# Point mutations in an 80-residue minibinder against a DUF4404 family protein

The target is a DUF4404 family protein from Methylococcales.

Target sequence: MIQDTIVKINALIERADRLTSEQRRQLLDLIAQLQRDIQLIETVDHEQAQSVAVLAKLASHEYLRAEQNPELIAMAEKGLALAIEDYEESHPKLYQTLQSLCIALRGLGV

Starting design of the binder: SRRRRRRRRYLRRVLRKAQKRYKVLLDMEKYLLKLRAKLRAQKKSKKQSRKLRKTLTSLAIVREAIADFEDIMASIRAKI

Backbone model:
Amino acid sequence: MIQDTIVKINALIERADRLTSEQRRQLLDLIAQLQRDIQLIETVDHEQAQSVAVLAKLASHEYLRAEQNPELIAMAEKGLALAIEDYEESHPKLYQTLQSLCIALRGLGV
Amino acid sequence: SRRRRRRRRYLRRVLRKAQKRYKVLLDMEKYLLKLRAKLRAQKKSKKQSRKLRKTLTSLAIVREAIADFEDIMASIRAKI
Repeated sequence: MIQDTIVKINALIERADRLTSEQRRQLLDLIAQLQRDIQLIETVDHEQAQSVAVLAKLASHEYLRAEQNPELIAMAEKGLALAIEDYEESHPKLYQTLQSLCIALRGLGV
Repeated sequence: SRRRRRRRRYLRRVLRKAQKRYKVLLDMEKYLLKLRAKLRAQKKSKKQSRKLRKTLTSLAIVREAIADFEDIMASIRAKI
């Protein structure tokens, strides 16, 4: 279920020790925006919305852990990139939110 | 009708895309199973035990995503 997945992503962000207060707020705001974007498309593209939420959770988990595994990150990014690629034209707001999430997650080490 | 045929073609496209993403999850599971086997074959240490626990945690999360995608694909198939 999409709602349960969003709750789990928020929990990952809240528990991640490597985040500054500013990084945590930024990520929580992006997940709130992601939830709103998904709700707008859920009645038309329910399974795609579920797919995006699952892949966002997986990527968030691998990025937010204290000891990252570069191979798992690369694979999780491949999955999310495939989902994002489909939305550039059809759902530009969702596409933008997902790109912002990826940028924010990548910036954790920078 | 034309509307129903267009919707079925769309749903089949969505299914194919979900299958591509599902394949990535299966590849992640294969990688983690190989890593688990490698870690289990090494001498036990505190460091190796931590790596194994983290690998098992990732494996559980990937398997949850696999199950979620199996439900997603079944839902798409039911609509076609």

The structures here are computed, not measured, and so is every effect on binding, judged from how a structure prediction model scored the interface.

Candidate 1. K20N/M28I/D68E was made in the starting design, the first parent, and was predicted to bind much worse. Positions 20 and 28 are on the binder's helix 1, and position 68 is on helix 2. Lys20 had only grazed the target's Leu82, and Asn20 did the same. Met28 had packed against the target's Leu58, Met75 and Ala76, whereas Ile28 reached only Met75. Glu68 kept Asp68's contact with the target's Val54. The shorter Ile may have filled the nonpolar patch less well, but the three mutations came together and none can be singled out. The parent stayed the same.

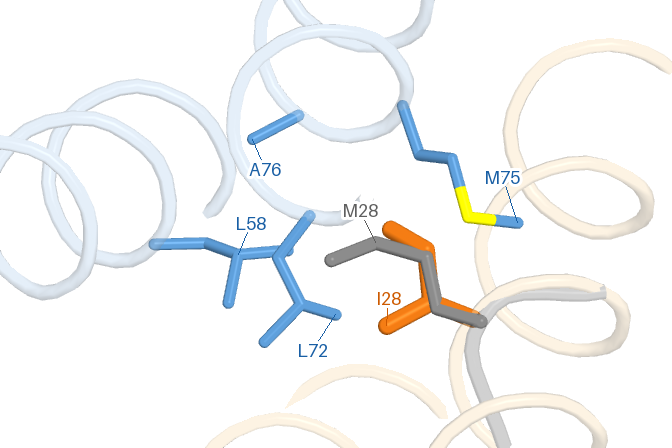
Close-up of M28I, with the old side chain gray, the new one orange and target residues Leu58, Leu72, Met75 and Ala76 blue. Only one of the repeated predictions is pictured each time, with dashes for its possible hydrogen bonds; some don't hold up in repeat predictions, and the text doesn't count them.

Candidate 2. D27Y/Y31N/F69W was also expected to hurt binding by a large margin. In the parent, Asp27 on helix 1 lay near the target's Met75. Tyr31, on the same helix, hydrogen-bonded to the target's Asn69 and packed on Glu71, Leu72 and Met75. Phe69 on helix 2 packed on the target's Ser51, Val54 and Leu55. None of the three new side chains could be placed reliably in the model, so the contacts cannot say which mutation did the damage. The parent was kept.

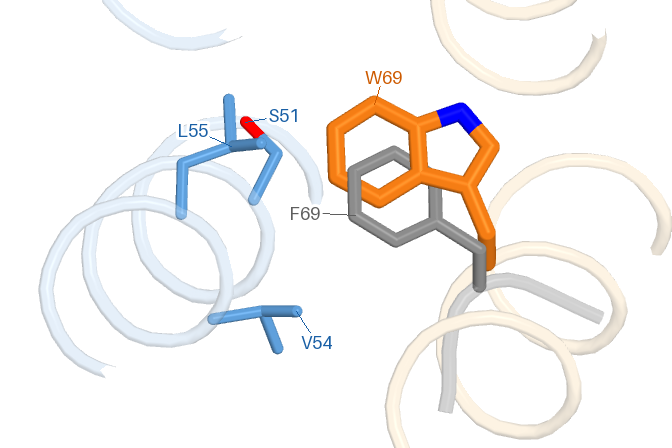
Close-up of F69W, with target residues Ser51, Val54 and Leu55.

Candidate 3. Y31W, tested alone on helix 1, was inferior to the parent by the score. Trp31 still packed on the target's Glu71, Leu72 and Met75 and added packing on Asn69, but the hydrogen bond from Tyr31 to Asn69 was gone. Trp is larger than Tyr, and the extra bulk may have suited this site poorly. The parent did not change.

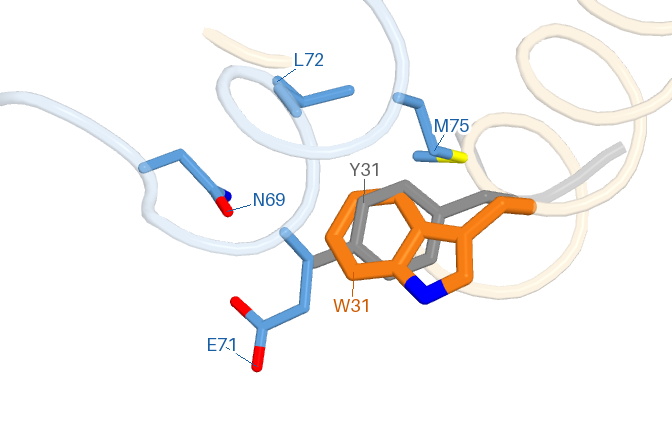
Close-up of Y31W, with target residues Asn69, Glu71, Leu72 and Met75.

Candidate 4. K54A, near the start of helix 2, was predicted to improve binding, and it became the new parent. Lys54 had formed a salt bridge with the target's Glu67, while its backbone hydrogen-bonded to the target's Arg65. Ala54 merely sat near Arg65, and the binder's Lys79 also stopped packing on the target's Glu47. The contacts therefore do not account for the gain. One possibility is that removing a positive charge near Arg65 eased repulsion.

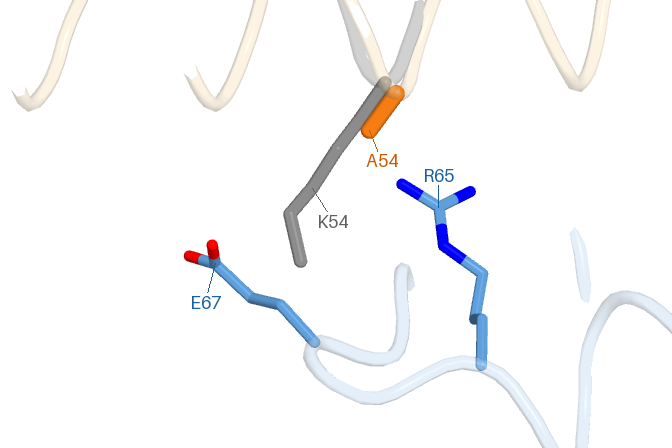
Close-up of K54A, with target residues Arg65 and Glu67.

Candidate 5. K20R, on helix 1, was predicted to bind about as well as the parent. Lys20 had only brushed the target's Leu82, and Arg20 packed on it more firmly. Both side chains are long and positively charged, which may be why the swap mattered so little. The mutation was not carried forward.

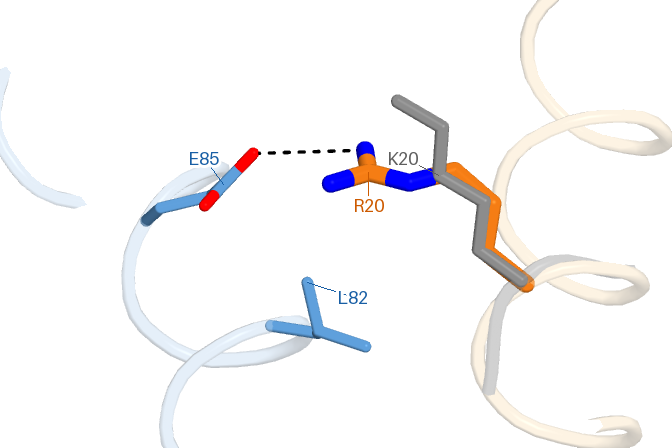
Close-up of K20R, with target residues Leu82 and Glu85.

Candidate 6. K17L/R21K/Y31L, all on helix 1, left predicted binding essentially unchanged. Leu17 still packed on the target's Asp86 but lost Lys17's salt bridge with it. Lys21 kept Arg21's packing on the target's Leu55, Leu82 and Ala83 and its salt bridge with Asp86, but not the side chain's hydrogen bond to the backbone of Leu82. Leu31 kept Tyr31's packing on Glu71, Leu72 and Met75 without the hydrogen bond to Asn69. The retained packing may have cushioned the lost polar contacts, though opposing effects could also have cancelled out. The parent stayed in place.

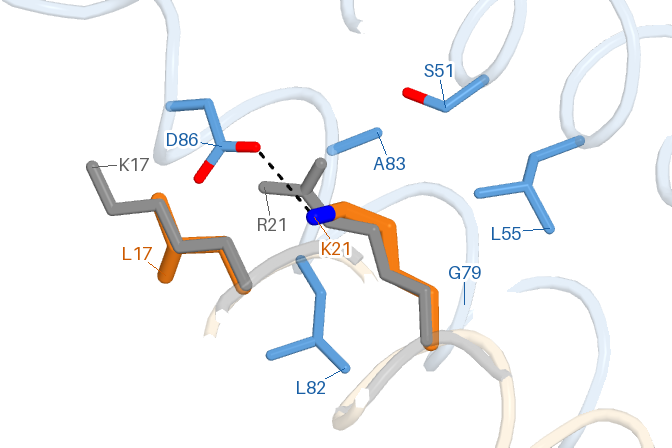
Close-up of R21K and K17L, with target residues Ser51, Leu55, Gly79, Leu82, Ala83 and Asp86.

Candidate 7. V14L, on helix 1, scored level with the parent. Val14 had packed on the target's Gln48, and Leu14 did likewise. The two side chains are both nonpolar and differ modestly in size, which fits the lack of any clear effect. The parent was retained.

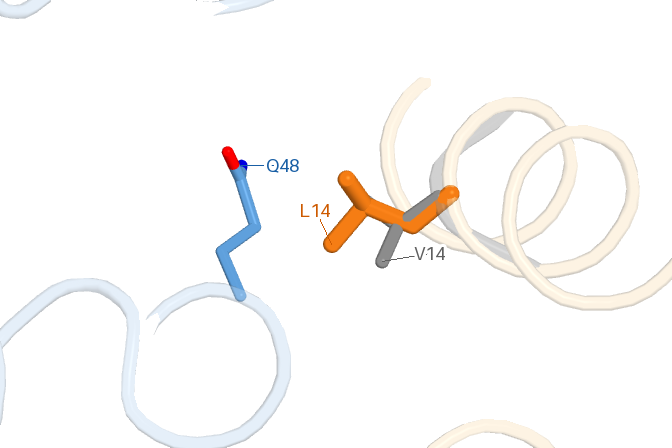
Close-up of V14L, with target residue Gln48.

Candidate 8. S75R, toward the end of helix 2, was expected neither to help nor to hurt. Ser75 had both hydrogen-bonded to the target's Glu47 and packed on it. Arg75 kept the packing but not the hydrogen bond, and no salt bridge appeared despite the opposite charges. The attraction between those charges may have offset the lost bond. The mutation was set aside.

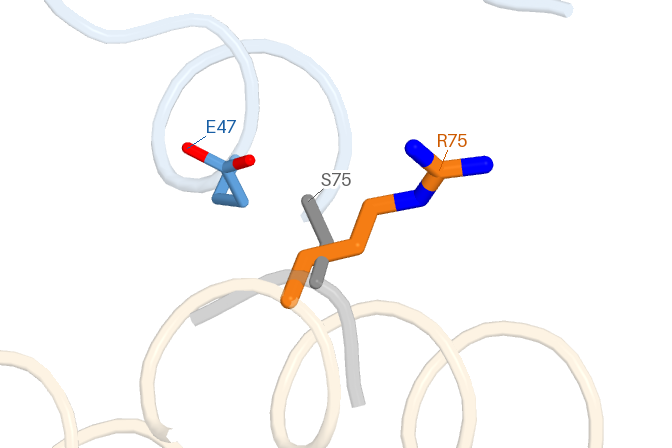
Close-up of S75R, with target residue Glu47.

Candidate 9. T57S, on helix 2, came out about equal to the parent. Thr57 had only skimmed the target's His61, while Ser57 formed a hydrogen bond with it. Elsewhere, the backbone of the binder's Ala54 gained a hydrogen bond to the target's Arg65, and Lys79 packed on Glu47 again. These added contacts did not translate into a better prediction, and the model gives no clear reason. The parent remained as it was.

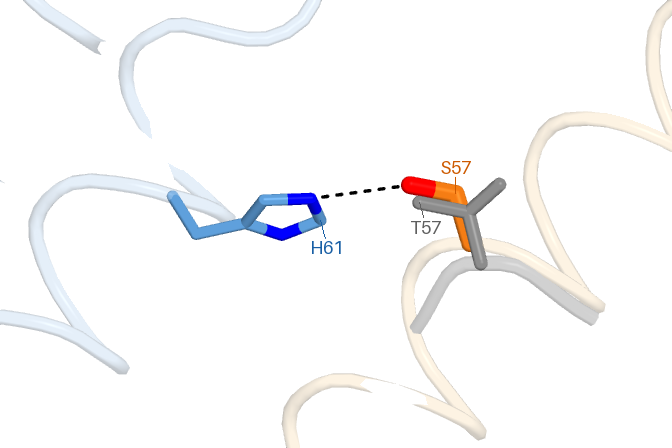
Close-up of T57S, with target residue His61.

Candidate 10. D68F, on helix 2, was predicted to impair binding. Asp68 had packed on the target's Met1 and Val54, whereas Phe68 packed on Gln50 and Ser51. The binder's Thr57 and Ser58 gained contacts with the target's His61, but Tyr10 lost its hydrogen bond to Gln48, Val14 its packing on Gln48, and Glu64 its salt bridge with Lys8. A large nonpolar ring set against the polar Gln50 and Ser51 may have been a poor match. The parent was unchanged.

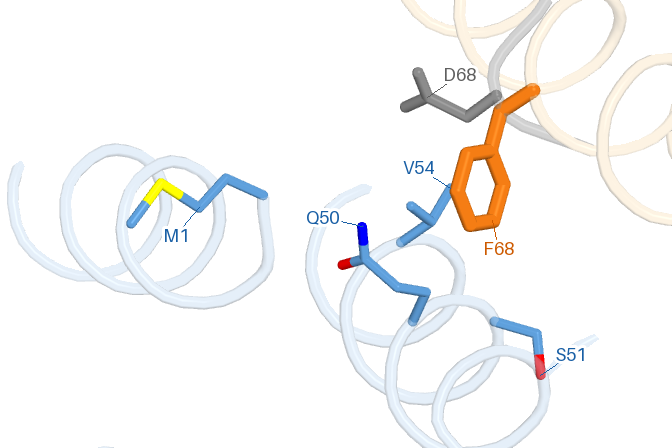
Close-up of D68F, with target residues Met1, Gln50, Ser51 and Val54.

Candidate 11. M28F, on helix 1, was predicted to bind worse than the parent. Phe28 kept Met28's packing on the target's Leu58, Met75 and Ala76 and added Glu62 and Leu72. Nearby, however, the binder's Val24 lost its packing on Gly79, and Tyr31 lost its hydrogen bond to Asn69. The bulkier aromatic ring may have crowded its neighbours. The mutation was not kept.

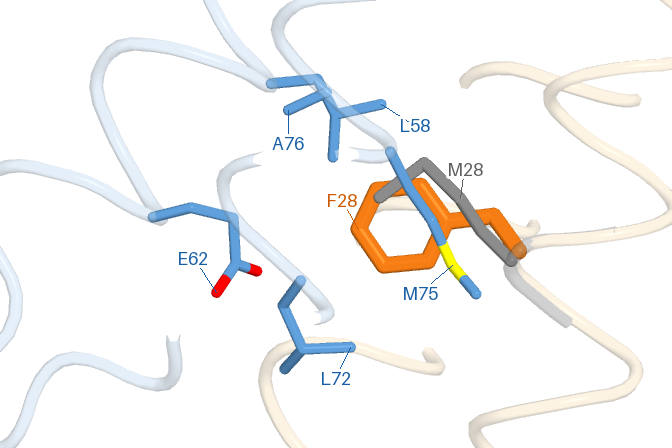
Close-up of M28F, with target residues Leu58, Glu62, Leu72, Met75 and Ala76.

Candidate 12. K17Q, on helix 1, made no clear difference to predicted binding. Lys17 had packed on the target's Asp86 and formed a salt bridge with it. Gln17 kept the packing and replaced the salt bridge with a hydrogen bond. Since Gln is polar but uncharged, the positive charge may have counted for little in this parent, which was carried on.

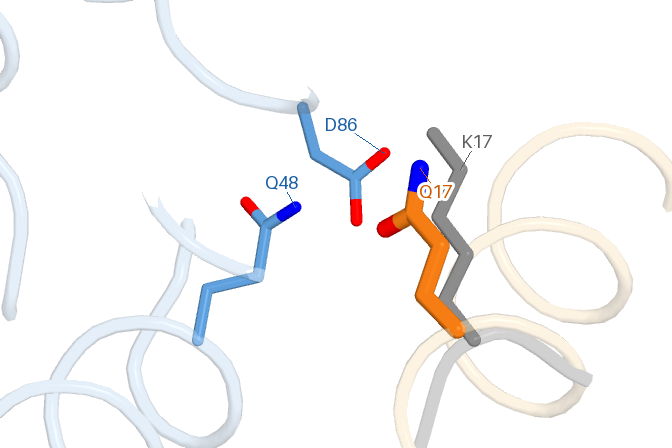
Close-up of K17Q, with target residues Gln48 and Asp86.

Candidate 13. V14N/V24R/F69I, two mutations on helix 1 and one on helix 2, was rated on a par with the parent. Asn14 and Ile69 had no lasting contact with the target, although Val14 had packed on Gln48 and Phe69 on Ser51, Val54 and Leu55. Arg24 only skimmed Lys78 and Leu82, where Val24 had packed on Lys78 and Gly79. The binder's Val62 gained packing on Leu58, while Tyr10, Arg21 and Ser75 each lost a contact. So many losses would suggest weaker binding, and the contacts do not explain why none was predicted. The parent stayed.

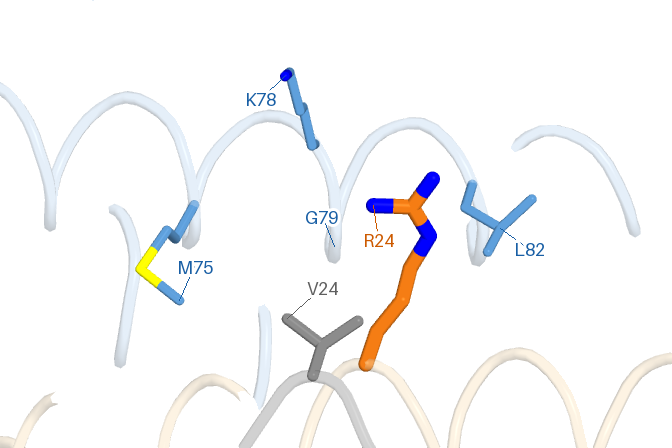
Close-up of V24R, with target residues Met75, Lys78, Gly79 and Leu82.

Candidate 14. K51E/T57S/I61A, all on helix 2, was superior to the parent by the score and replaced it. Lys51 had passed close to the target's Glu67, but Glu51 had no lasting contact. Ser57 hydrogen-bonded to His61, and Ala61 kept Ile61's packing on that same residue. Val62 gained packing on the target's Leu58, and Ile72 on Met1. T57S alone had made no clear difference in the same parent, so it probably does not explain the gain by itself. The smaller Ala61 may have eased crowding, but K51E and I61A were never separated.

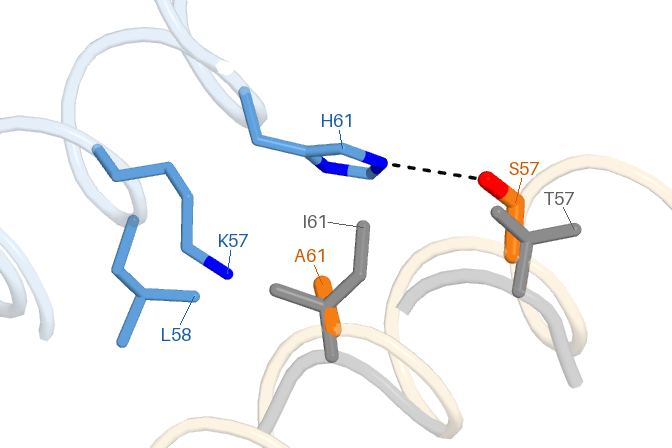
Close-up of I61A and T57S, with target residues Lys57, Leu58 and His61.

Candidate 15. I76R, near the end of helix 2, was expected to hurt binding badly. Ile76 had packed on the target's Glu47. Arg76 did too, and it added salt bridges with Asp45 and Glu47. Even so, Tyr10 lost its hydrogen bond to Gln48, Ile72 lost its packing on Met1, and Arg21 exchanged its hydrogen bond to the backbone of Leu82 for one to Ser51. A nonpolar side chain may matter more here than extra charge pairs. The parent was kept.

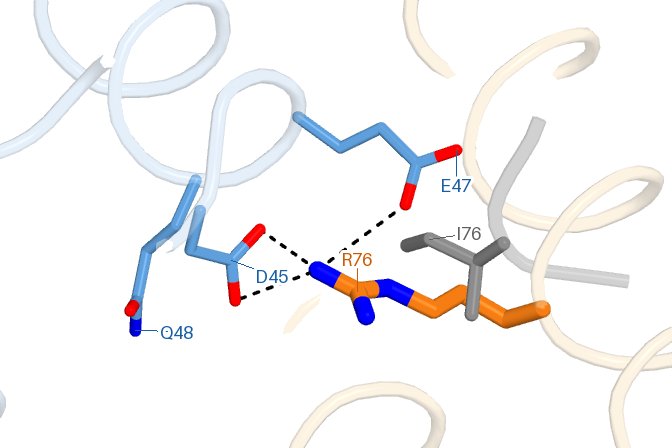
Close-up of I76R, with target residues Asp45, Glu47 and Gln48.

Candidate 16. Y31N/F69W/I72T, spanning both helices, was far inferior to the parent by the score. Asn31 packed only on the target's Leu72 and Met75, losing Tyr31's contacts with Asn69 and Glu71. Trp69 packed on Gln50, Ser51 and Val54 but no longer on Leu55. Thr72 touched only Glu47, whereas Ile72 had also packed on Met1, Gln50 and Ser51. Tyr10 lost its hydrogen bonds to Asp45 and Gln48, and new packing by Lys20, Arg21 and Asp27 did not make up the difference. Smaller, more polar side chains at 31 and 72 may have weakened the nonpolar packing, but the three effects cannot be separated. The parent remained.

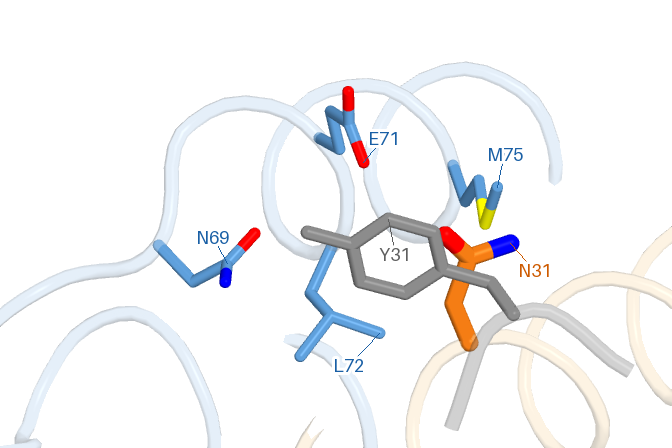
Close-up of Y31N, with target residues Asn69, Glu71, Leu72 and Met75.

Candidate 17. S57K, on helix 2, gave no clear change in predicted binding. Ser57's hydrogen bond to the target's His61 disappeared, and Lys57 only grazed that residue. The binder's Glu51 also came close to the target's Glu67, which carries the same charge. Thr, Ser and Lys at position 57 all scored alike when tested singly, so the hydrogen bond may contribute little. The parent was left as it was.

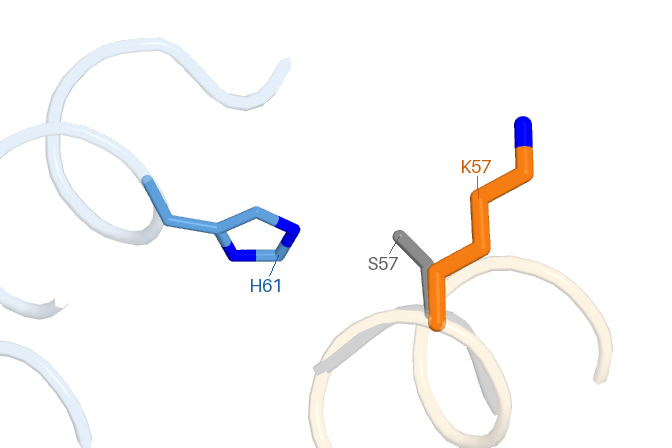
Close-up of S57K, with target residue His61.

Candidate 18. R21D, on helix 1, was predicted to bind better than the parent and took its place. Arg21 had packed on the target's Leu55, Leu82 and Ala83, hydrogen-bonded to the backbone of Leu82 and formed a salt bridge with Asp86. Asp21 packed on Leu55 and Gly79, and its side chain hydrogen-bonded to the backbone of Ala83. The binder's Lys17 kept its salt bridge with Asp86 and gained packing on Ala83 and hydrogen bonds to Gln48 and the backbone of Ala83. With the positive charge at 21 gone, Lys17 may have been freer to settle against the target.

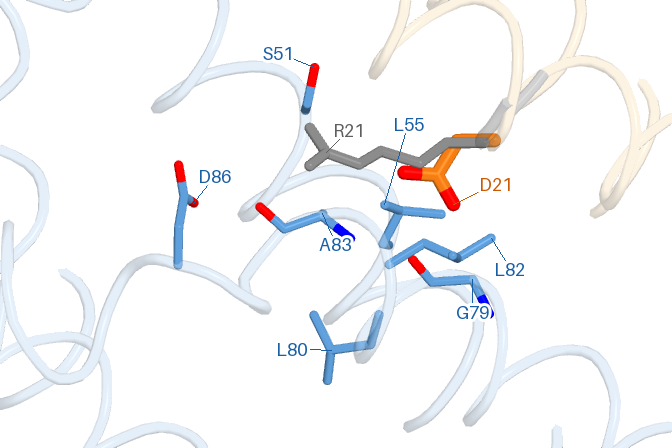
Close-up of R21D, with target residues Ser51, Leu55, Gly79, Leu80, Leu82, Ala83 and Asp86.

Candidate 18 was the overall best. It carried R21D, K51E, K54A, T57S and I61A, and was predicted to bind much better than the starting design.

Sequence of the best design: SRRRRRRRRYLRRVLRKAQKDYKVLLDMEKYLLKLRAKLRAQKKSKKQSRELRATLSSLAAVREAIADFEDIMASIRAKI

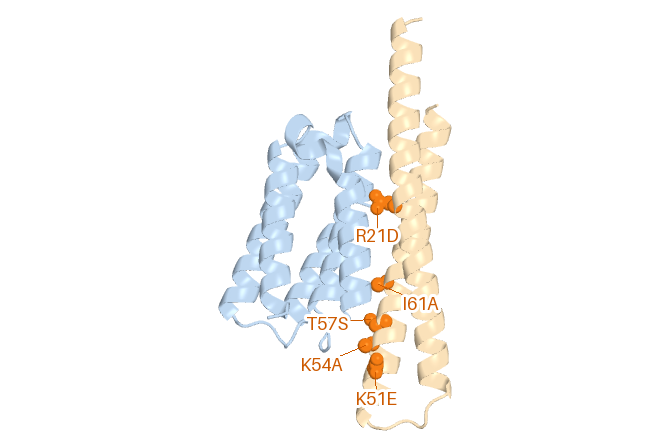
The whole final complex, with the target pale blue, the binder pale orange and the side chains that differ from the start shown as orange spheres.

What this target wants from a binder, as far as the predictions show, is a set of well-sized nonpolar side chains with selected polar contacts around them. On helix 1, they favor Met28 against Leu58, Met75 and Ala76: Phe was worse, and Ile appeared in a much worse combination. They also favor Tyr31 against Asn69, Glu71, Leu72 and Met75. Trp was worse there and Asn appeared in two poor combinations, though Leu was tolerated alongside other changes.

On helix 2, Ile76 should stay nonpolar, since Arg was much worse despite its new salt bridges. Ile72 probably should too, although Thr was tried only in a combination. Asp68 was preferred over Phe. Phe69 is a sensible default, with less certainty: Trp appeared only in poor combinations, while Ile was tolerated in another.

Charge needs care. Asp at 21 was favored over Arg beside Lys17, and Ala at 54 over Lys near Arg65. Glu51 and Ala61 came with a predicted gain, but their shares are unknown. Positions 14, 20, 57 and 75 accepted the single changes tried, so they offer room for variation rather than obvious gains. Tyr10 and Glu64 made polar contacts in the final model but were never mutated, so their importance is untested.

The main things to avoid are oversized aromatics at 28, 31 and 68, and trading nonpolar packing at 76 for charge. A new salt bridge or hydrogen bond did not guarantee a better prediction.